# Mutations in a minibinder against MprA

The target was the bacterial response regulator MprA.

Target sequence: MNTRKKILLVDDDLDLLEQNKLLIESKGYEVITATSGKEGFEVFKKTKPDACVVDLIMEEHDSGFVLCYRIKNDEHGKKIPVFILTSATYDTGFKFGASTSEEREWIKADALIHKPVIIEEFVEKLEAFYELKK

Starting binder sequence: SIEDEELKIFKDLLKELIRMKKEGKSEKEIKKQIKKLFKVIRSIKNRFKNDEDKGIRLMGKIFTLIVNAQ

All structures here were computed, not measured, so every effect on binding should be read as a prediction.

## K21R and T64N

K21R and T64N were predicted to be tolerated, leaving the starting design as the running best. In binder helix 1, Arg21 lay against target Gly93 and hydrogen-bonded to its backbone, where lysine had made only glancing contact. In helix 3, Asn64 just reached target Leu56 and Ile57. These additions brought no clear gain.

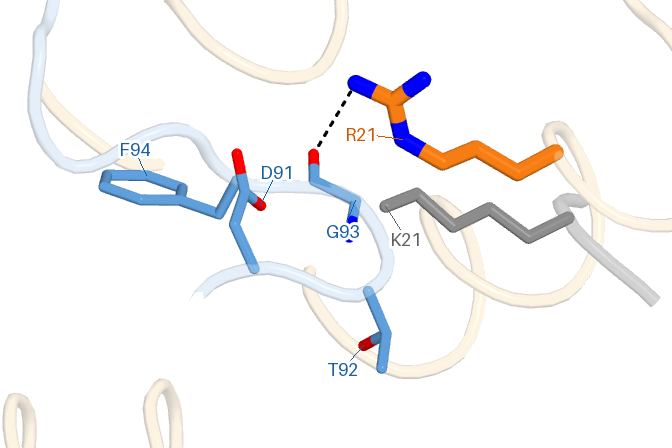
K21R near target Asp91, Gly93 and Phe94, with the old side chain gray, the new one orange and target residues blue. Throughout, dashed lines are the polar contacts of just the one model drawn; only those that persist from model to model count as bonds in the text.

## M59F and I66V

Predicted affinity was lower with M59F and I66V, and both were discarded. In binder helix 3, Met59 had rested on target Phe65 and Trp106, and Ile66 on target Phe94 and Trp106. The variant could not be docked reliably. A rigid ring at 59 or a shorter side chain at 66 may have fitted these aromatics poorly.

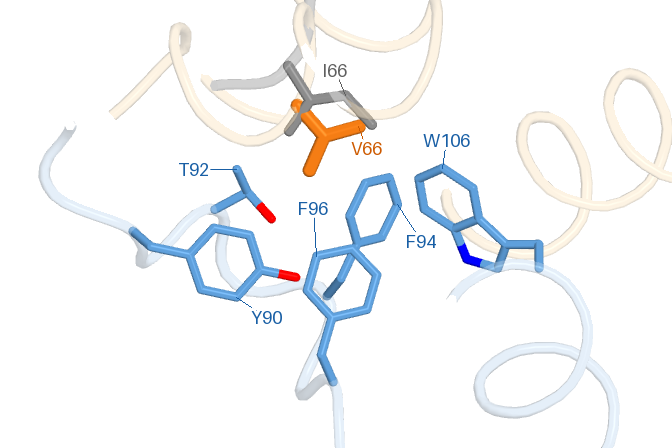
I66V near target Phe94, Phe96 and Trp106.

## R42E and F63Y

R42E with F63Y was predicted to be damaging and was not kept. Binder Arg42, in helix 2, had formed a salt bridge with target Glu103, which a glutamate would tend to repel. Binder Phe63 had sat among target Leu56, Phe65, Trp106, Ile107 and Leu112, a nonpolar pocket where a hydroxyl could be costly to bury. The binding mode became uncertain, and either mutation could have been responsible.

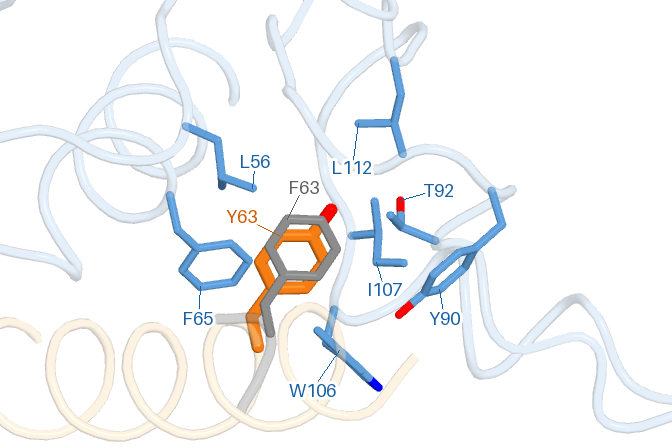
F63Y among target Leu56, Phe65, Trp106, Ile107 and Leu112.

## I56L and T64I

I56L and T64I gave higher predicted affinity and became the running best. Binder Leu56 retained the isoleucine's contacts with target Val66 and Tyr69 and added Phe65. Binder Ile64 settled against target Leu56 and Ile57, whereas threonine had made no lasting contact. Both mutations extended the hydrophobic face of helix 3, a plausible source of the gain.

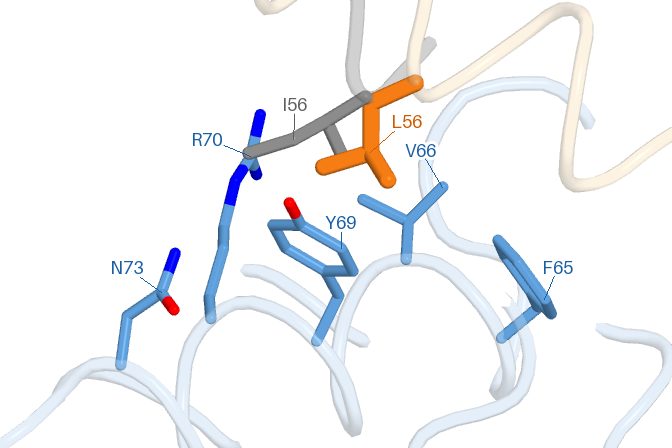
I56L beside target Phe65, Val66 and Tyr69.

## I30Q, F38M, L56V and M59Q

Combining I30Q, F38M, L56V and M59Q lowered predicted affinity, so the running best stood. In binder helix 2, position 30 stayed clear of the target, while Met38 touched target Glu102 and Glu103 but lost the phenylalanine's contacts with Phe96, Ala98 and Trp106. Binder Val56 kept the leucine's partners, and Gln59 hydrogen-bonded to target Trp106. The reduced packing at 38 may have contributed, although this step isolated no mutation.

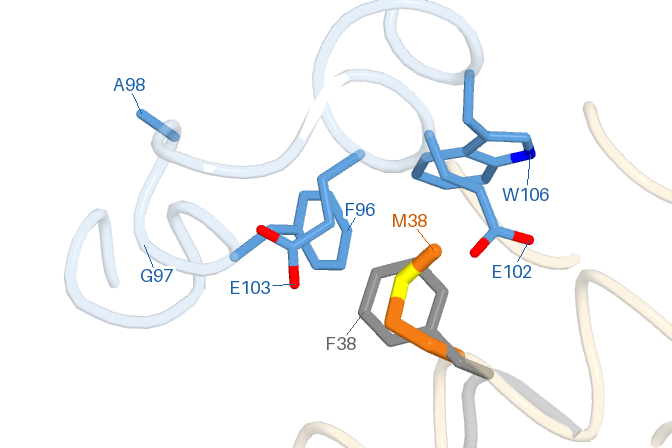
F38M near target Phe96, Ala98, Glu102, Glu103 and Trp106.

## F38W, R42Y, D53S and N68I

F38W, R42Y, D53S and N68I were together predicted to be damaging and were dropped. They removed the charges that had paired binder Arg42 with target Glu103 and binder Asp53 with target Arg70. They also enlarged the already packed binder Phe38 and replaced the peripheral Asn68. No dependable complex emerged, so lost salt bridges and crowding remained only possible explanations.

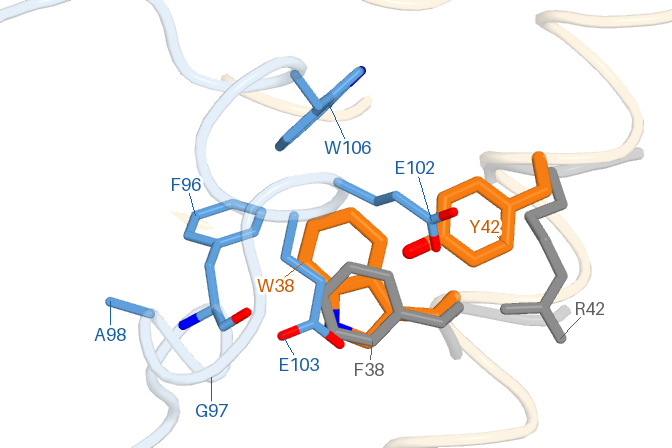
F38W and R42Y near target Phe96, Glu102, Glu103 and Trp106.

## R57M, G60I, I66L and V67A

Predicted affinity fell sharply with R57M, G60I, I66L and V67A, all in helix 3, and none was retained. Removing binder Arg57 should have eased repulsion from target Arg70. However, binder Gly60 had lain close to target Ser63 and Phe65, perhaps leaving no room for isoleucine. Binder Ile66 had contacted target Trp106, and Val67 had covered target Leu56 and Tyr90, which alanine would do less well. The variant's placement was too uncertain to separate these effects.

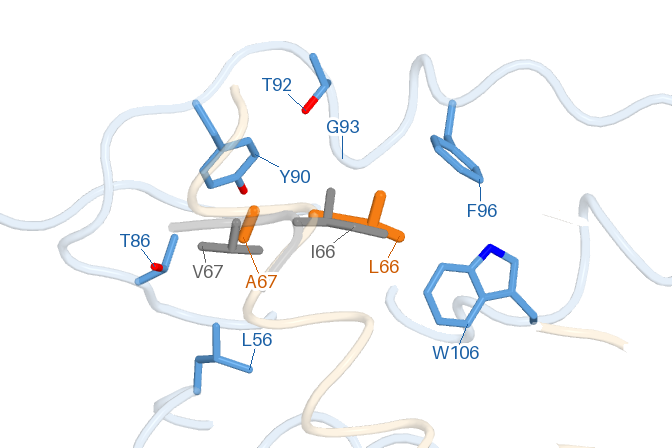
V67A and I66L, superimposed on the earlier design's pose, near target Leu56, Tyr90 and Trp106.

## K21Y, I34R, F38M and I62L

The set K21Y, I34R, F38M and I62L was predicted to be advantageous and became the running best. Binder Ile34 had only brushed the target, whereas Arg34 lay along target Phe96, hydrogen-bonded to Ser99 and formed a salt bridge with Glu103. This time binder Met38 reached target Phe96 and Trp106 as well as Glu102 and Glu103. Binder Tyr21 made no stable contact, and Leu62 largely withdrew from target Trp106. Arginine's long, charged side chain suited this aromatic and acidic patch, but its share of the gain was not isolated.

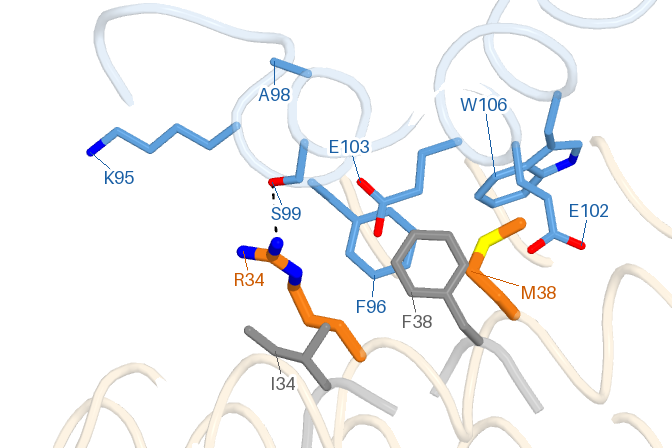
F38M and I34R near target Phe96, Ser99, Glu102, Glu103 and Trp106.

## R34Q and I66Y

R34Q and I66Y left predicted affinity essentially unchanged and were not adopted. Binder Gln34 gave up the arginine's contacts, including the salt bridge to target Glu103. Binder Tyr66 added target Phe94 to the isoleucine's partners, Phe96 and Trp106. The extra aromatic packing may have offset the loss.

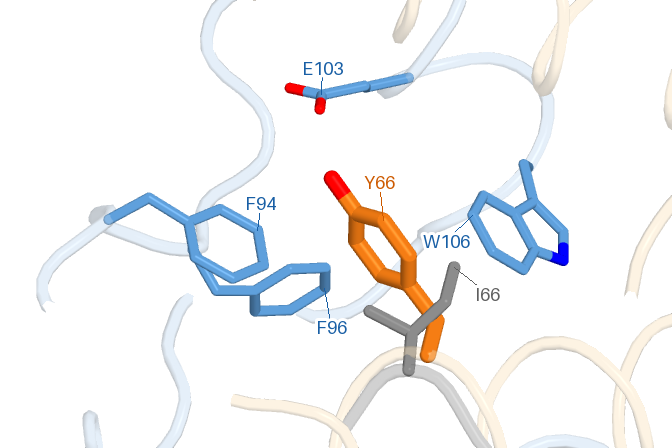
I66Y among target Phe94, Phe96 and Trp106.

## R42L and G60L

R42L and G60L were predicted to be severely damaging and were rejected. Leucine could not replace the salt bridge from binder Arg42, by then made with target Glu102. Binder position 60 again received a bulky side chain next to target Ser63 and Phe65. The model found no reliable arrangement, consistent with a need for positive charge at 42, small size at 60, or both.

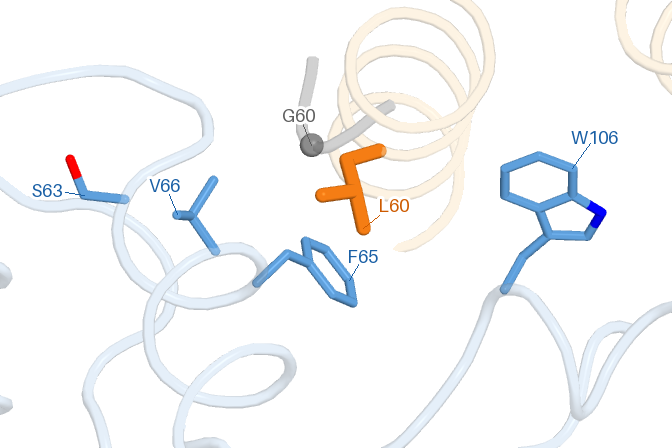
G60L near target Ser63, Phe65 and Val66.

## E52D, L56N, L62R and V67D

With E52D, L56N, L62R and V67D, predicted affinity was much lower, and the running best was kept. Binder Leu56 had covered target Val66 and Tyr69, and binder Val67 had contacted target Leu56. Binder Glu52 and Leu62 had only skimmed the target. The complex became poorly defined, plausibly because polar and charged groups now faced nonpolar surfaces.

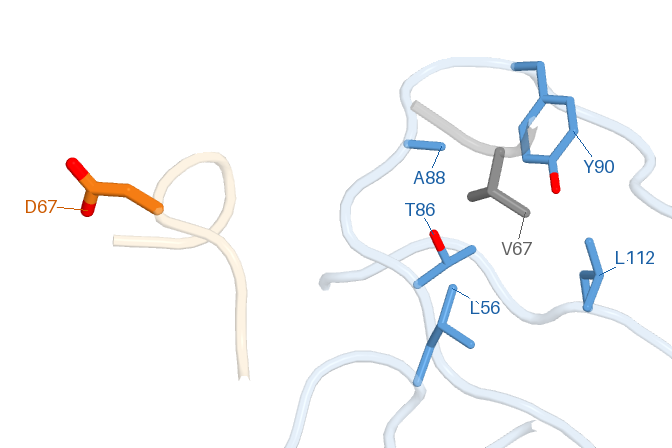
V67D, superimposed on the earlier design's pose, near target Leu56, Thr86 and Tyr90.

## L56V and M59Q

L56V and M59Q raised predicted affinity and were carried forward. Binder Val56 contacted target Phe65 as well as Val66 and Tyr69. Binder Gln59 preserved the methionine's packing on target Phe65 and Trp106 while adding a hydrogen bond to Trp106. Binder Ile18 and Tyr21 also reached target Phe94, and binder Glu52 hydrogen-bonded to target Tyr69. The same pair had appeared in an unfavorable step with I30Q, suggesting that this companion or the earlier background had masked its benefit.

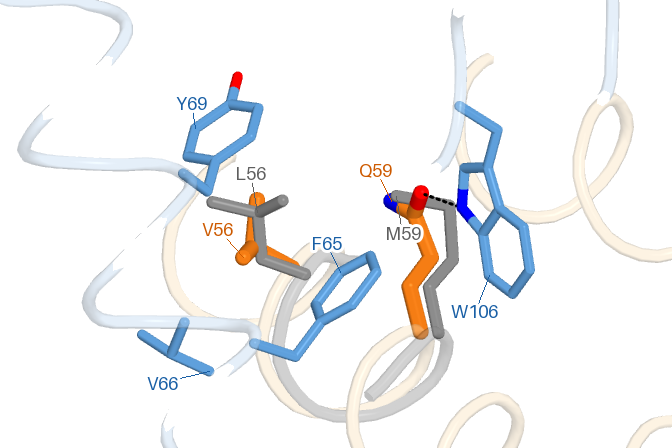
L56V and M59Q beside target Phe65, Val66, Tyr69 and Trp106.

## K45R, Q59K, I66R and Q70R

Introducing K45R, Q59K, I66R and Q70R was predicted to be strongly damaging, and all were discarded. Binder Arg45 remained peripheral, while Lys59 bonded to target Trp106 through a backbone hydrogen bond. Binder Arg66 lost target Phe94. In the binder's terminal loop, Arg70 moved to target Thr89, abandoning the glutamine's contact with Phe94 and its bond to the Phe96 backbone. The added charges probably suited this aromatic surface poorly.

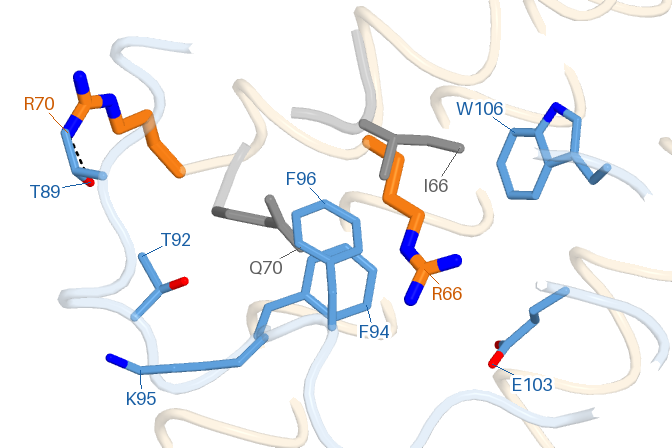
I66R and Q70R near target Thr89, Phe94, Phe96 and Trp106.

## D12P and V56I

D12P and V56I were predicted to be neutral, so the running best did not change. Binder position 12, in helix 1, stayed off the interface. Binder Ile56 held target Phe65 and Tyr69 but lost Val66, suggesting that this site accepted several branched aliphatic shapes.

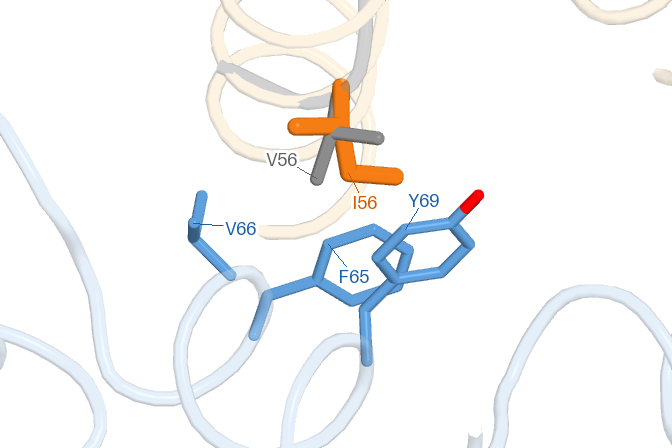
V56I beside target Phe65, Val66 and Tyr69.

## I41L and F63I

Lower predicted affinity followed I41L and F63I, and neither was kept. Binder Leu41 added target Phe96 to its contact with Trp106. Binder Ile63 still touched target Phe65, Trp106 and Ile107 but no longer reached Leu56 or Leu112, probably underfilling the pocket. The salt bridge between binder Asp53 and target Arg70 also disappeared.

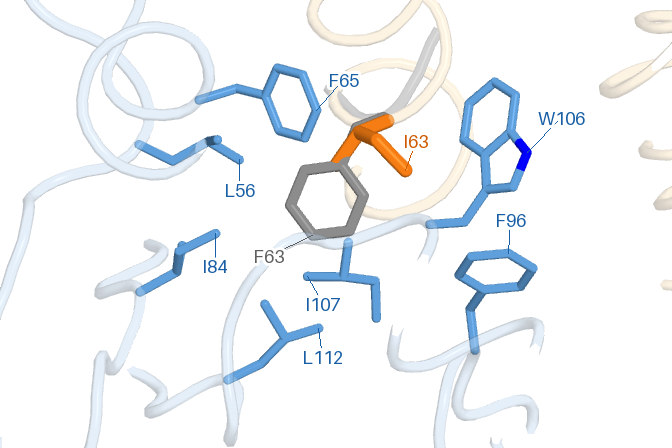
F63I among target Leu56, Phe65, Trp106, Ile107 and Leu112.

## L37I and Q70L

L37I and Q70L markedly reduced predicted affinity and were set aside. Binder Ile37 lost the leucine's contact with target Phe96. Binder Leu70 lost the glutamine's packing on target Phe94 and its hydrogen bond to the Phe96 backbone. Binder Ile18 and Ile66 also lost contacts with these rings, suggesting a looser hold on this target loop.

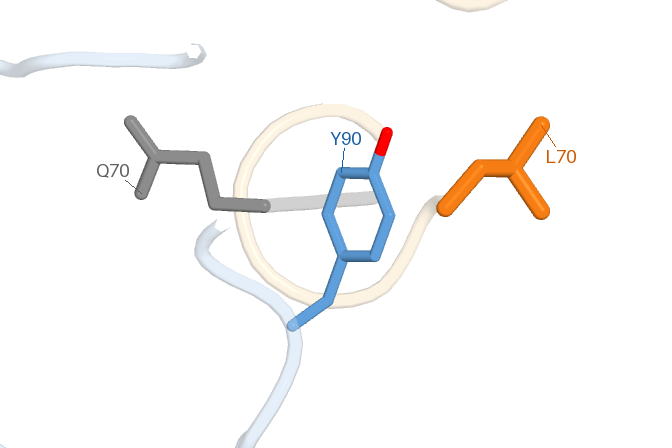
Q70L near target Tyr90, with the old binder superimposed on the new pose.

## K22Y and Q59N

The pair K22Y and Q59N was predicted to be damaging and was not retained. Binder position 22 made no lasting target contact with either side chain. Binder Asn59 still touched target Phe65 but lost both packing and hydrogen bonding with Trp106. Being one methylene shorter than glutamine, it probably could not span both residues.

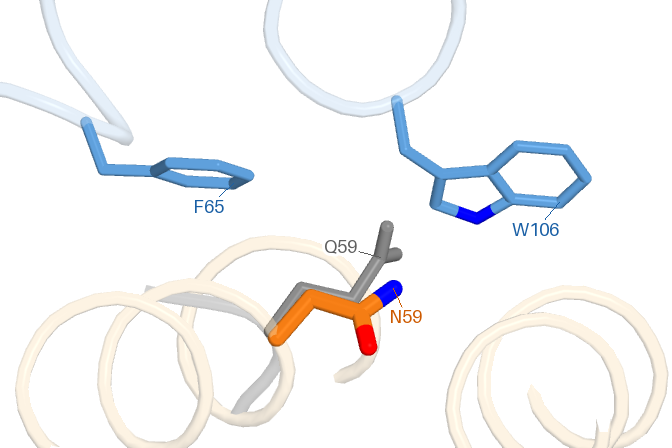
Q59N beside target Phe65 and Trp106.

## F10W and G55S

Predicted affinity was higher with F10W and G55S, which entered the running best. From binder helix 1, the larger ring of Trp10 reached target Trp106, which phenylalanine had not consistently done. Binder Ser55 made no target contact, though replacing glycine may have steadied helix 3. The gain came despite binder Ile18 and Gln70 losing contact with target Phe94.

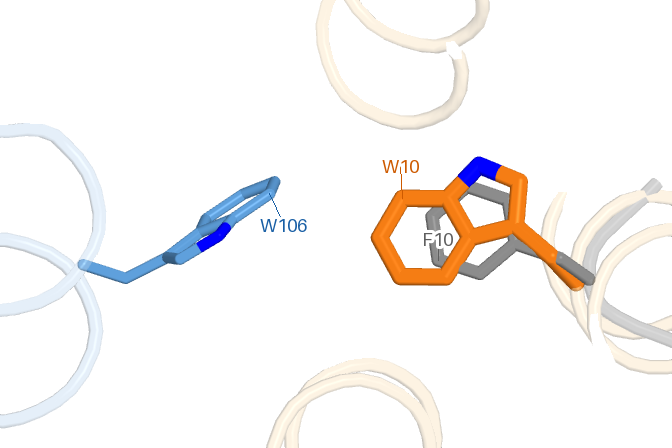
F10W beside target Trp106.

## L37V and A69L

L37V and A69L were predicted to be highly damaging and were discarded. Binder position 37 lacked stable target contacts before and after, and Leu69, like alanine, only grazed target Thr92. Binder Trp10 lost target Trp106, but the contacts otherwise explained little. As with isoleucine earlier, a beta-branched residue at 37 may have disturbed the binder's own packing.

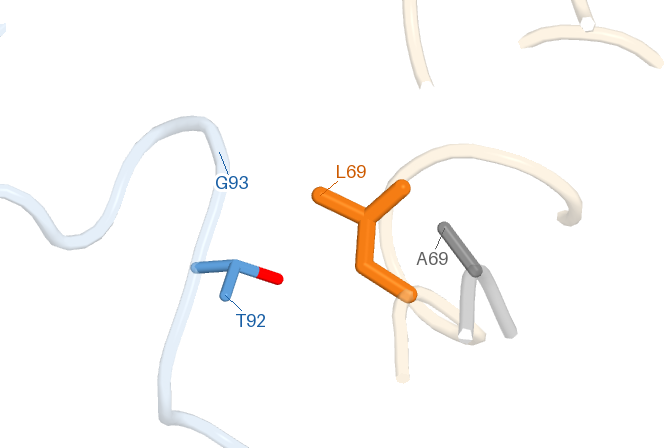
A69L near target Thr92 and Gly93.

## The resulting design

The best design overall carried F10W, K21Y, I34R, F38M, G55S, I56V, M59Q, I62L and T64I relative to the start. Its predicted affinity was much higher, and its interface was modeled with confidence.

Final binder sequence: SIEDEELKIWKDLLKELIRMYKEGKSEKEIKKQRKKLMKVIRSIKNRFKNDEDKSVRLQGKLFILIVNAQ

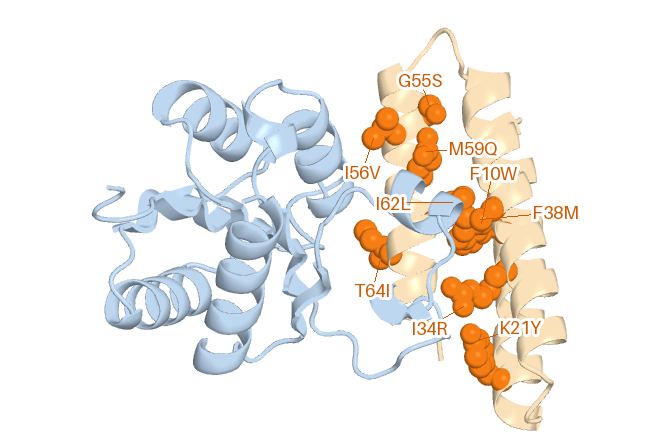
The final complex, with the target pale blue, the binder pale orange and side chains that differ from the start shown as orange spheres.

## What MprA wants from a binder

The predictions favored a largely hydrophobic helix 3 anchored by binder Phe63 in the pocket of target Leu56, Phe65, Trp106, Ile107 and Leu112. They favored a branched aliphatic residue at binder position 56 against target Phe65, Val66 and Tyr69, and binder Ile64 and Val67 over target Leu56. Isoleucine or tyrosine at binder position 66 suited target Phe94.

Target Trp106 was a hub, packed by binder Trp10, Met38 and Ile41 and hydrogen-bonded by Gln59. Beside it, the models favored binder Arg34 and Arg42 opposite target Glu103 and Glu102, although Arg34 could be exchanged when Tyr66 was present.

The predictions argued against bulk at binder position 60, polar or charged replacements at 56 and 67, added positive charge at 59 and 66, shortening Gln59, and replacing Leu37, Arg42, Phe63 or Gln70. Because mutations were always tested in combination, these preferences remained inferences.